# Reading a nanobody interface on a DUF7344 protein

The surface this nanobody covers is mostly helical, with small hydrophobic side chains, a tyrosine, and polar and charged groups among them. It belongs to the target, a DUF7344 domain-containing protein from Natrinema. Every structure here is a computed model, and every gain, loss or tie is an estimate rather than a measurement.

Target sequence: MGGDRAELDPFALSSAVDDRPVDDVFRLLASPTARATIVYCHQQPSPAVEELADVIAGVAASADGTIASPADRDRIRIQLYHETLPRLEDMGLLAFDRESGDVTETSIPESILDCLRAVE

Starting nanobody: EVQLQASGGGLVQPGGSLRLSCAASGIPVLFLDTSWYRQAPGKQREVVATISSVGSIDYQDSVEGRFTISRDMAKNTVYLQMNSLKPEDTAVYFCNARNVALLELEYWGQGTQVTVSS

Structure prediction before any mutation:
């Protein structure tokens, strides 16, 4: 049942989203930066990390009625480079070239997009 | 600051058509889950159509096949095309949007009156 995540546990099997553990998907989608990245890359599949940082900082600043500062953009850029994009890549949702700073491929299955709506 | 401006209501005869517009400012519609709601006199406000940030669309059963929700990224606007209008579609229509990056943030536009009568 809970202690051994064996292949025969029906609850563990039913807790997957497109072969990804549902807990990992929801933990990913709990991040505002990850949600914004998924939404943007779904429509614009090959952005540079600098482009993502600008857009996401702008979205975050719009919530406060402010303008994103260079420091805000830099903080988000660091998060994208070191945490968010690697996580999305590890989950097979995009390819991230760390040397160029570019997303080079985006492939977000419908099941993940459906989970984005559920988190909302 | 994010603002939604709804427009396009009016008086039409049964069987007529109207297109409602919800123009967003302060955030790209790409980052919004947008819904049209309506409220008839003495009734509760109800959702009519939804388009998610990733393009998923849902309709209330009573309008499916007659209403079409869409968006234009260049104009940062969400539309509701209403065809084959019936008297029971008479209501004030509101656009609503939720920020997909900051889920606690929800925005409402002003209502626009749609009246369907002979």
């Amino acid at each position: 049942m809970g202690g051994d995540r064996a292949e025969l546990d029906p609850f563990a099997l039913s807790s997957a989203v497109d072969d990804r553990p549902v807990d990992d998907v929801f933990r990913l989608l709990a991040s505002p930066t990850a949600r914004a990245t998924i939404v943007y890359c779904h429509q614009q599949p090959s952005p540079a990390v600098e482009e993502l940082a600008d857009v996401i900082a702008g979205v975050a600043a719009s919530a406060d009625g402010t303008i994103a500062s260079p420091a805000d953009r830099d903080r988000i850029r660091i998060q994208l480079y070191h945490e968010t994009l690697p996580r999305l890549e590890d989950m097979g949702l995009l390819a991230f070239d760390r040397e160029s700073g570019d997303v080079t491929e985006t492939s977000i299955p419908e099941s993940i997009l459906d989970c984005l709506r559920a988190v909302e | 600051e994010v603002q939604l401006q709804a427009s396009g209501g009016g008086l039409v005869q049964p069987g007529g058509s109207l297109r409602l517009s919800c123009a967003a400012s302060g955030i790209p519609v790409l980052f919004l889950d947008t819904s049209w709601y309506r409220q008839a006199p003495g009734k509760q406000r109800e959702v009519v159509a939804t388009i998610s940030s990733v393009g998923s669309i849902d309709y209330q059963d009573s309008v499916e096949g007659r209403f079409t929700i869409s968006r234009d990224m260049a104009k940062n606007t969400v539309y509701l095309q209403m065809n084959s209008l019936k008297p029971e579609d008479t209501a004030v229509y509101f656009c609503n949007a939720r920020n997909v990056a900051l889920l606690e943030l929800e925005y409402w536009g002003q209502g626009t009156q749609v009246t369907v009568s002979s």

Numbering runs sequentially along each chain, without an antibody scheme. Each step makes substitutions in the best binder so far, the current lead, and is judged against it.

## 1. Leu102 to Gly

Binder Leu102, in CDR3, rests against target Ala60. Does Leu102 to Gly weaken or strengthen the predicted association?

Result: It weakens it greatly in the model, and the starting design remains the lead.

No reliable bound arrangement emerges, leaving no contacts to inspect. Glycine removes the side chain and frees the backbone, so the loop may hold its shape less well.

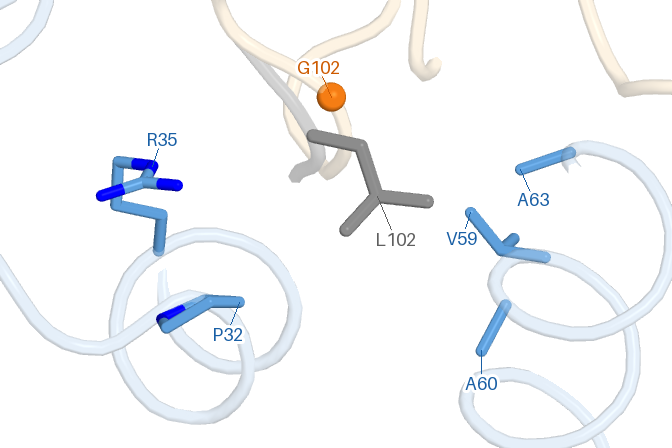
Leu102 to Gly, overlaid on the earlier pose near target Val59, Ala60 and Ala63, with the old side chain gray, the new residue orange and target residues blue. The close-ups each come from a single predicted structure, whose polar contacts are dashed; only those that persist from model to model count as bonds in the text.

## 2. Ile27 to Pro and Ser52 to Ile

Binder Ile27, in CDR1, touches target Val59, while Ser52, in CDR2, meets target Arg117. What are these substitutions likely to do to binding?

Result: Likely diminish it, so neither is kept.

Both new residues retain those partners, and hydrogen bonds appear to target Ser62 and Gln43, but binder Val54 leaves target Leu113. The contacts do not clearly explain the decline, and neither substitution can be singled out.

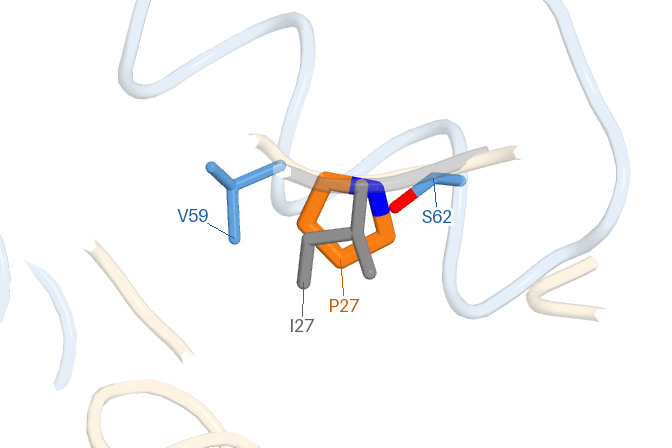
Ile27 to Pro, with target Val59 and Ser62.

## 3. Phe31 to Tyr and Ala101 to Lys

Binder Phe31, in CDR1, nestles among target Ala36, Val39, Tyr40, Val55 and Val59. The backbone of Ala101, in CDR3, hydrogen-bonds to target Arg35. Would this pair help or hurt the interaction?

Result: Hurt, and badly, by the prediction. The lead stands.

The model cannot place this variant with confidence. A hydroxyl may be unwelcome in the hydrophobic patch, or lysine may be repelled by Arg35; either could be responsible.

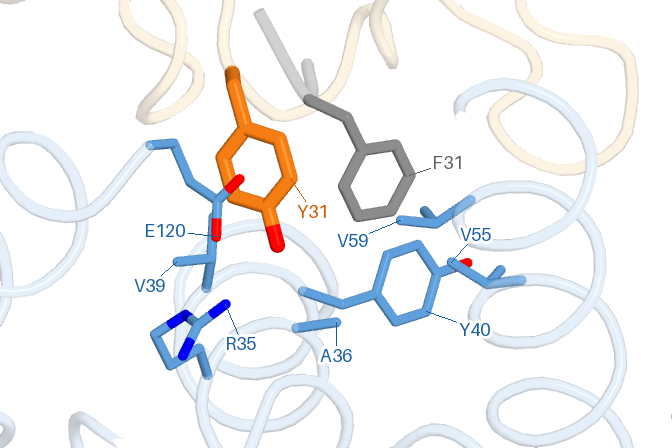
Phe31 to Tyr, with target Ala36, Val39, Tyr40, Val55 and Val59.

## 4. Leu103 to Tyr

Binder Leu103, in CDR3, lies against target Arg35 and Val119. If we change Leu103 to Tyr, do we lose affinity?

Result: Yes, predicted affinity falls, and leucine stays.

Tyrosine keeps Arg35 but trades Val119 for target Glu120, which binder Arg98 no longer reaches. A broad, rigid ring may fit here less easily than an aliphatic chain.

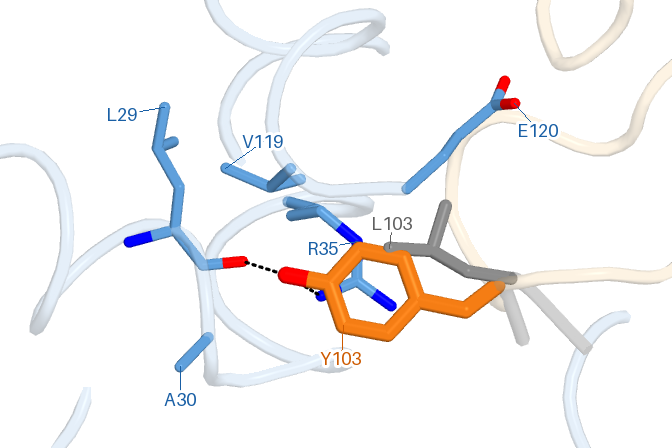
Leu103 to Tyr, with target Arg35, Val119 and Glu120.

## 5. Ser53 to Ile

Binder Ser53, in CDR2, sits against target Val39. Might Ser53 to Ile make this a weaker binder?

Result: Yes, a weaker binder is predicted, and the lead is unchanged.

Residue 53 now makes a backbone hydrogen bond to target Gln43, without the Val39 contact. Binder Val54 loses target His42, and binder Val100 loses its bond to target Arg35. The extra bulk seems to shift the binder despite some new packing by CDR3.

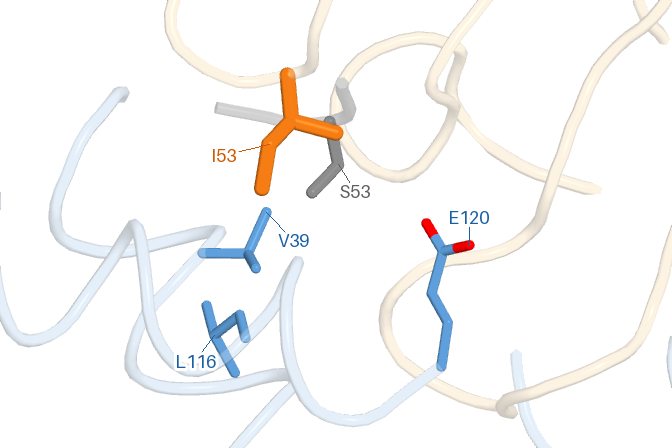
Ser53 to Ile, with target Val39, Leu116 and Glu120.

## 6. Asp33 to Arg

Binder Asp33, in CDR1, lies close to target Glu120, another negative charge. Could Asp33 to Arg weaken the interaction?

Result: Unlikely; the model expects it to strengthen, and this variant becomes the current lead.

Arg33 lies along Glu120 and hydrogen-bonds to its backbone. Binder Ser53 also gains hydrogen bonds to Glu120. Removing the repulsion probably turns this acidic residue into a usable partner for both loops.

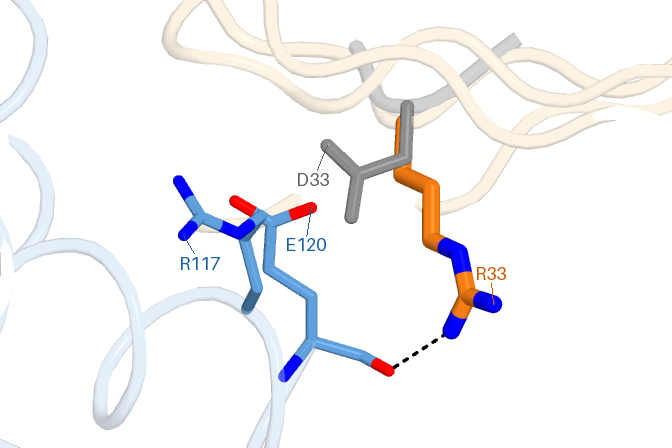
Asp33 to Arg, with target Arg117 and Glu120.

## 7. Ser53 to His and Val54 to Gln

Binder Ser53 now touches target Val39 and hydrogen-bonds to Gln43 and Glu120. Its CDR2 neighbor Val54 meets target Val39, His42 and Leu113. Do these substitutions weaken or strengthen the association?

Result: They weaken it sharply in the prediction and are dropped.

No trustworthy complex is found. Histidine may crowd the serine's site, and glutamine puts a polar group on a largely hydrophobic surface, but their effects cannot be separated.

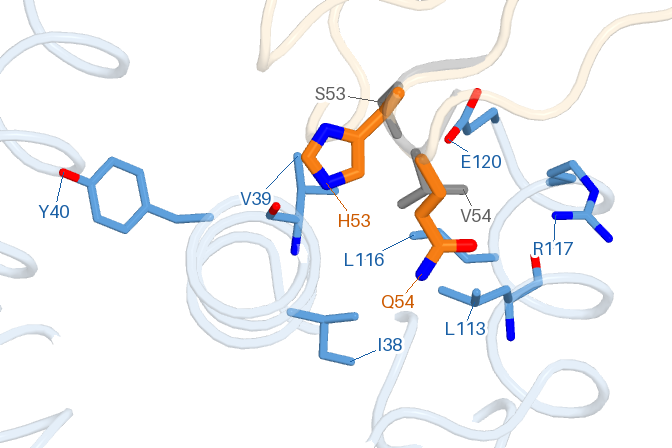
Ser53 to His and Val54 to Gln, overlaid on the earlier pose near target Val39, Leu113, Arg117 and Glu120.

## 8. Val54 to Ile

Binder Val54 still contacts target Val39, His42 and Leu113. What is Val54 to Ile likely to do to binding?

Result: Likely enhance it, and Ile54 joins the lead.

Isoleucine keeps His42 and Leu113 and reaches target Arg117 in place of Val39, while binder Leu30 picks up target Gln44. The added carbon may improve the fit in this version of the loop while preserving its hydrophobic character.

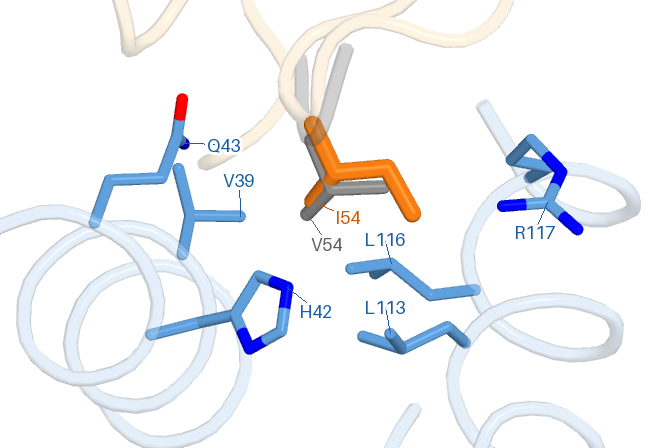
Val54 to Ile, with target Val39, His42, Leu113 and Arg117.

## 9. Ser53 to Thr and Ser56 to Gly

Binder Ser53 touches target Val39 and bonds to Gln43 and Glu120. Ser56, also in CDR2, leans on target Arg117 and hydrogen-bonds to it. Would this pair help or hurt?

Result: Help, according to the model, and both are carried forward.

Thr53 keeps the Glu120 bonds and fits against both Val39 and Glu120, while Gly56 only grazes Arg117. Binder Ser52 gains a bond to Glu120 and Ile54 reaches Val39, though the bonds to Gln43 disappear. The loop may settle closer to Glu120, with the credit belonging to the pair.

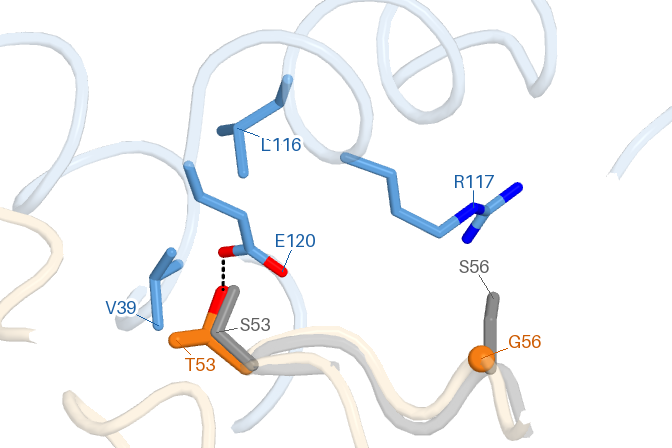
Ser53 to Thr and Ser56 to Gly, with target Val39, Arg117 and Glu120.

## 10. Arg33 to Gly

Binder Arg33 rests along target Glu120. If we change Arg33 to Gly, do we lose affinity?

Result: Yes, predicted affinity falls steeply, so arginine stays.

Glycine scarcely reaches Glu120, and binder Ser52 and Leu103 lose their contacts with it too. Since glycine carries no repelling charge, arginine apparently offers more than relief from aspartate: its length and positive charge probably support the surrounding contacts.

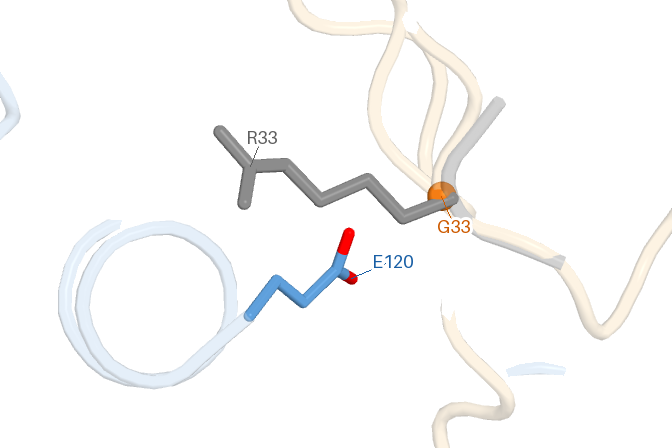
Arg33 to Gly, with target Glu120.

## 11. Ile54 to Val and Leu102 to Asn

Binder Ile54 touches target Val39, His42, Leu113 and Arg117, and Leu102 now lies against target Ala63. Might these substitutions make a weaker binder?

Result: Not weaker; stronger, in fact, as modelled. This becomes the current lead.

Val54 keeps those partners and adds a backbone hydrogen bond to Arg117. Asn102 only brushes target Arg35 and Ala63, but binder Asn99 now bonds to target Ser62 and touches Ala63, while binder Ala101 loses its Arg35 bond. CDR3 seems to rearrange. Neither substitution is isolated, but position 102 evidently need not be hydrophobic.

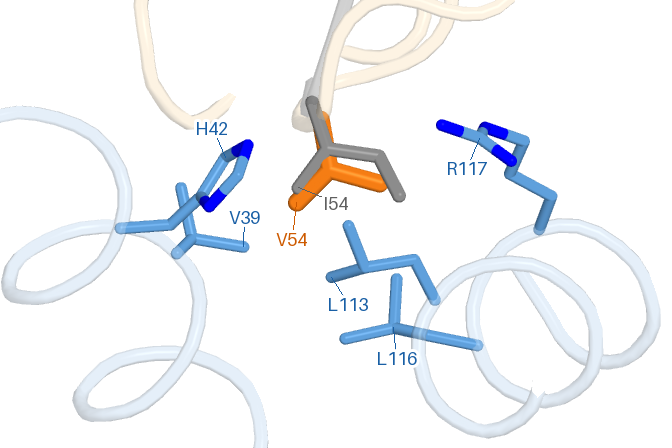
Ile54 to Val, with target Val39, His42, Leu113 and Arg117.

## 12. Ala101 to Val

Binder Ala101 now touches target Val59. Could Ala101 to Val weaken the interaction?

Result: Unlikely; predicted binding stays similar, and the lead keeps alanine.

Valine adds target Ala60 and restores the backbone bond to target Arg35, but binder Ile27 and Asn99 lose target Ser62. Gains and losses may cancel.

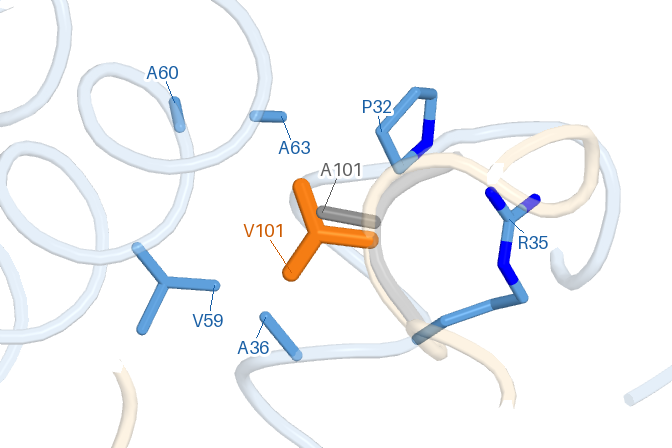
Ala101 to Val, with target Arg35, Val59 and Ala60.

## 13. Ile27 to Asn and Ala101 to Met

Binder Ile27 now lies against target Ser62, and Ala101 against target Val59. Do these substitutions weaken or strengthen the association?

Result: They do neither in the prediction, and the lead stands.

Asn27 hydrogen-bonds to Ser62, while binder Asn99 switches from Ser62 to the backbone of Val59. Met101 spreads over target Pro32, Ala36, Ile56, Val59 and Ala60. The contacts do not explain why this broader coverage brings no gain.

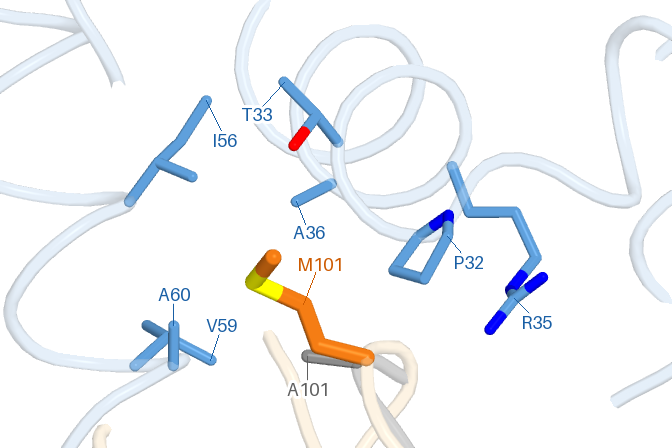
Ala101 to Met, with target Pro32, Ala36, Ile56, Val59 and Ala60.

## 14. Leu103 to Met

Binder Leu103 sits against target Arg35 and Glu120. What is Leu103 to Met likely to do to binding?

Result: Likely nothing, so leucine is retained.

Methionine keeps both partners and adds target Val119, while binder Ala101 loses target Val59. A flexible chain near leucine's size seems to fit where tyrosine's ring does so less well.

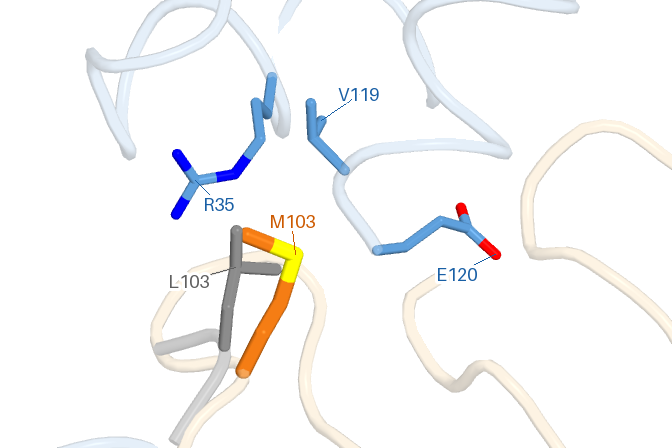
Leu103 to Met, with target Arg35, Val119 and Glu120.

## 15. Thr53 to Tyr

Binder Thr53 touches target Val39 and Glu120 and hydrogen-bonds to the latter. Would Thr53 to Tyr help or hurt?

Result: Hurt, the model predicts, and threonine stays.

Tyrosine keeps Val39 and makes a backbone bond to target Gln43, but the Glu120 bonds from binder positions 52 and 53 vanish, as does the bond from binder Val54 to target Arg117. A new salt bridge from binder Arg33 to Glu120 does not compensate. As with isoleucine, bulk probably displaces the loop.

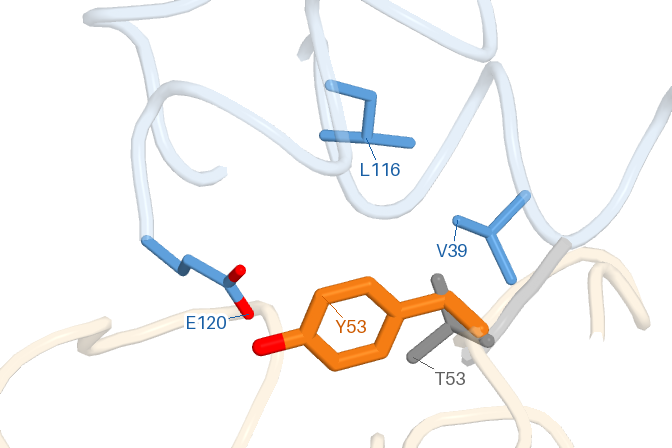
Thr53 to Tyr, with target Val39, Leu116 and Glu120.

## 16. Phe31 to Met and Asn99 to Trp

Binder Phe31 spans target Ala36, Val39, Tyr40, Val55 and Val59. Asn99, in CDR3, bonds to target Ser62 and touches Ala63. If we make both substitutions, do we lose affinity?

Result: Yes, predicted affinity falls a long way, and neither is kept.

Met31 no longer reaches Val55 or Val59. Trp99 meets Val59 but gives up Ser62 and Ala63, and binder Leu30 loses target Val39. A less completely filled hydrophobic patch is a plausible cause, though the tryptophan may share the blame.

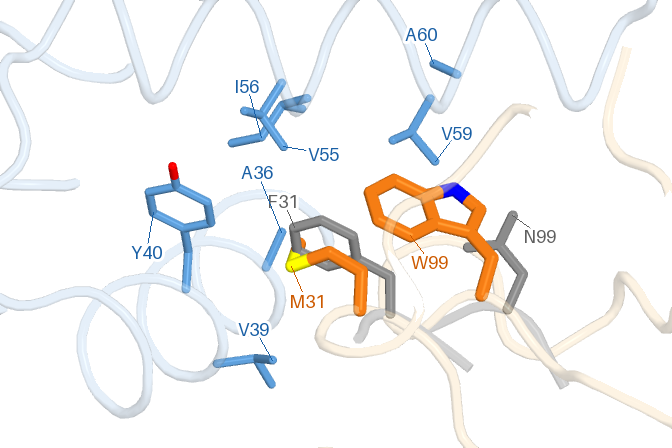
Phe31 to Met and Asn99 to Trp, with target Ala36, Val39, Tyr40, Val55 and Val59.

## What this target wants from a binder

The best design is the lead from step 11, carrying Asp33 to Arg, Ser53 to Thr, Ser56 to Gly and Leu102 to Asn, with position 54 back at valine. Its modelled interface is confident, and it is predicted to bind far better than the start.

Final nanobody: EVQLQASGGGLVQPGGSLRLSCAASGIPVLFLRTSWYRQAPGKQREVVATISTVGGIDYQDSVEGRFTISRDMAKNTVYLQMNSLKPEDTAVYFCNARNVANLELEYWGQGTQVTVSS

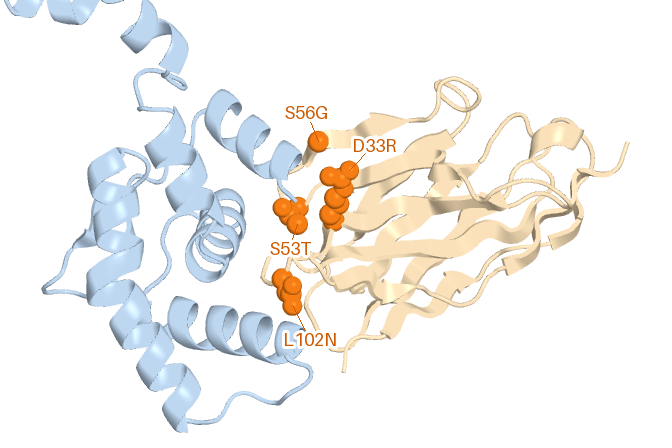
The final complex, with the target pale blue, the binder pale orange and side chains that differ from the start as orange spheres.

The predictions favor hydrophobic cover from binder Leu30 and Phe31 over the patch around target Val39 and Tyr40. Both variants replacing Phe31 fare much worse, though each carries a second substitution. Around target Glu120, they favor arginine at binder position 33 and small hydroxyl-bearing residues at 52 and 53. Position 54 suits valine or isoleucine against target His42, Leu113 and Arg117.

In CDR3, the favored design uses Asn99 to meet target Ser62 and the backbone of Val100 to bond to target Arg35. Leucine or methionine serves at 103, and larger hydrophobic residues at 101 bring no predicted gain. The models argue against aspartate or glycine at 33, bulk at 53, glycine at 102 and tyrosine at 103.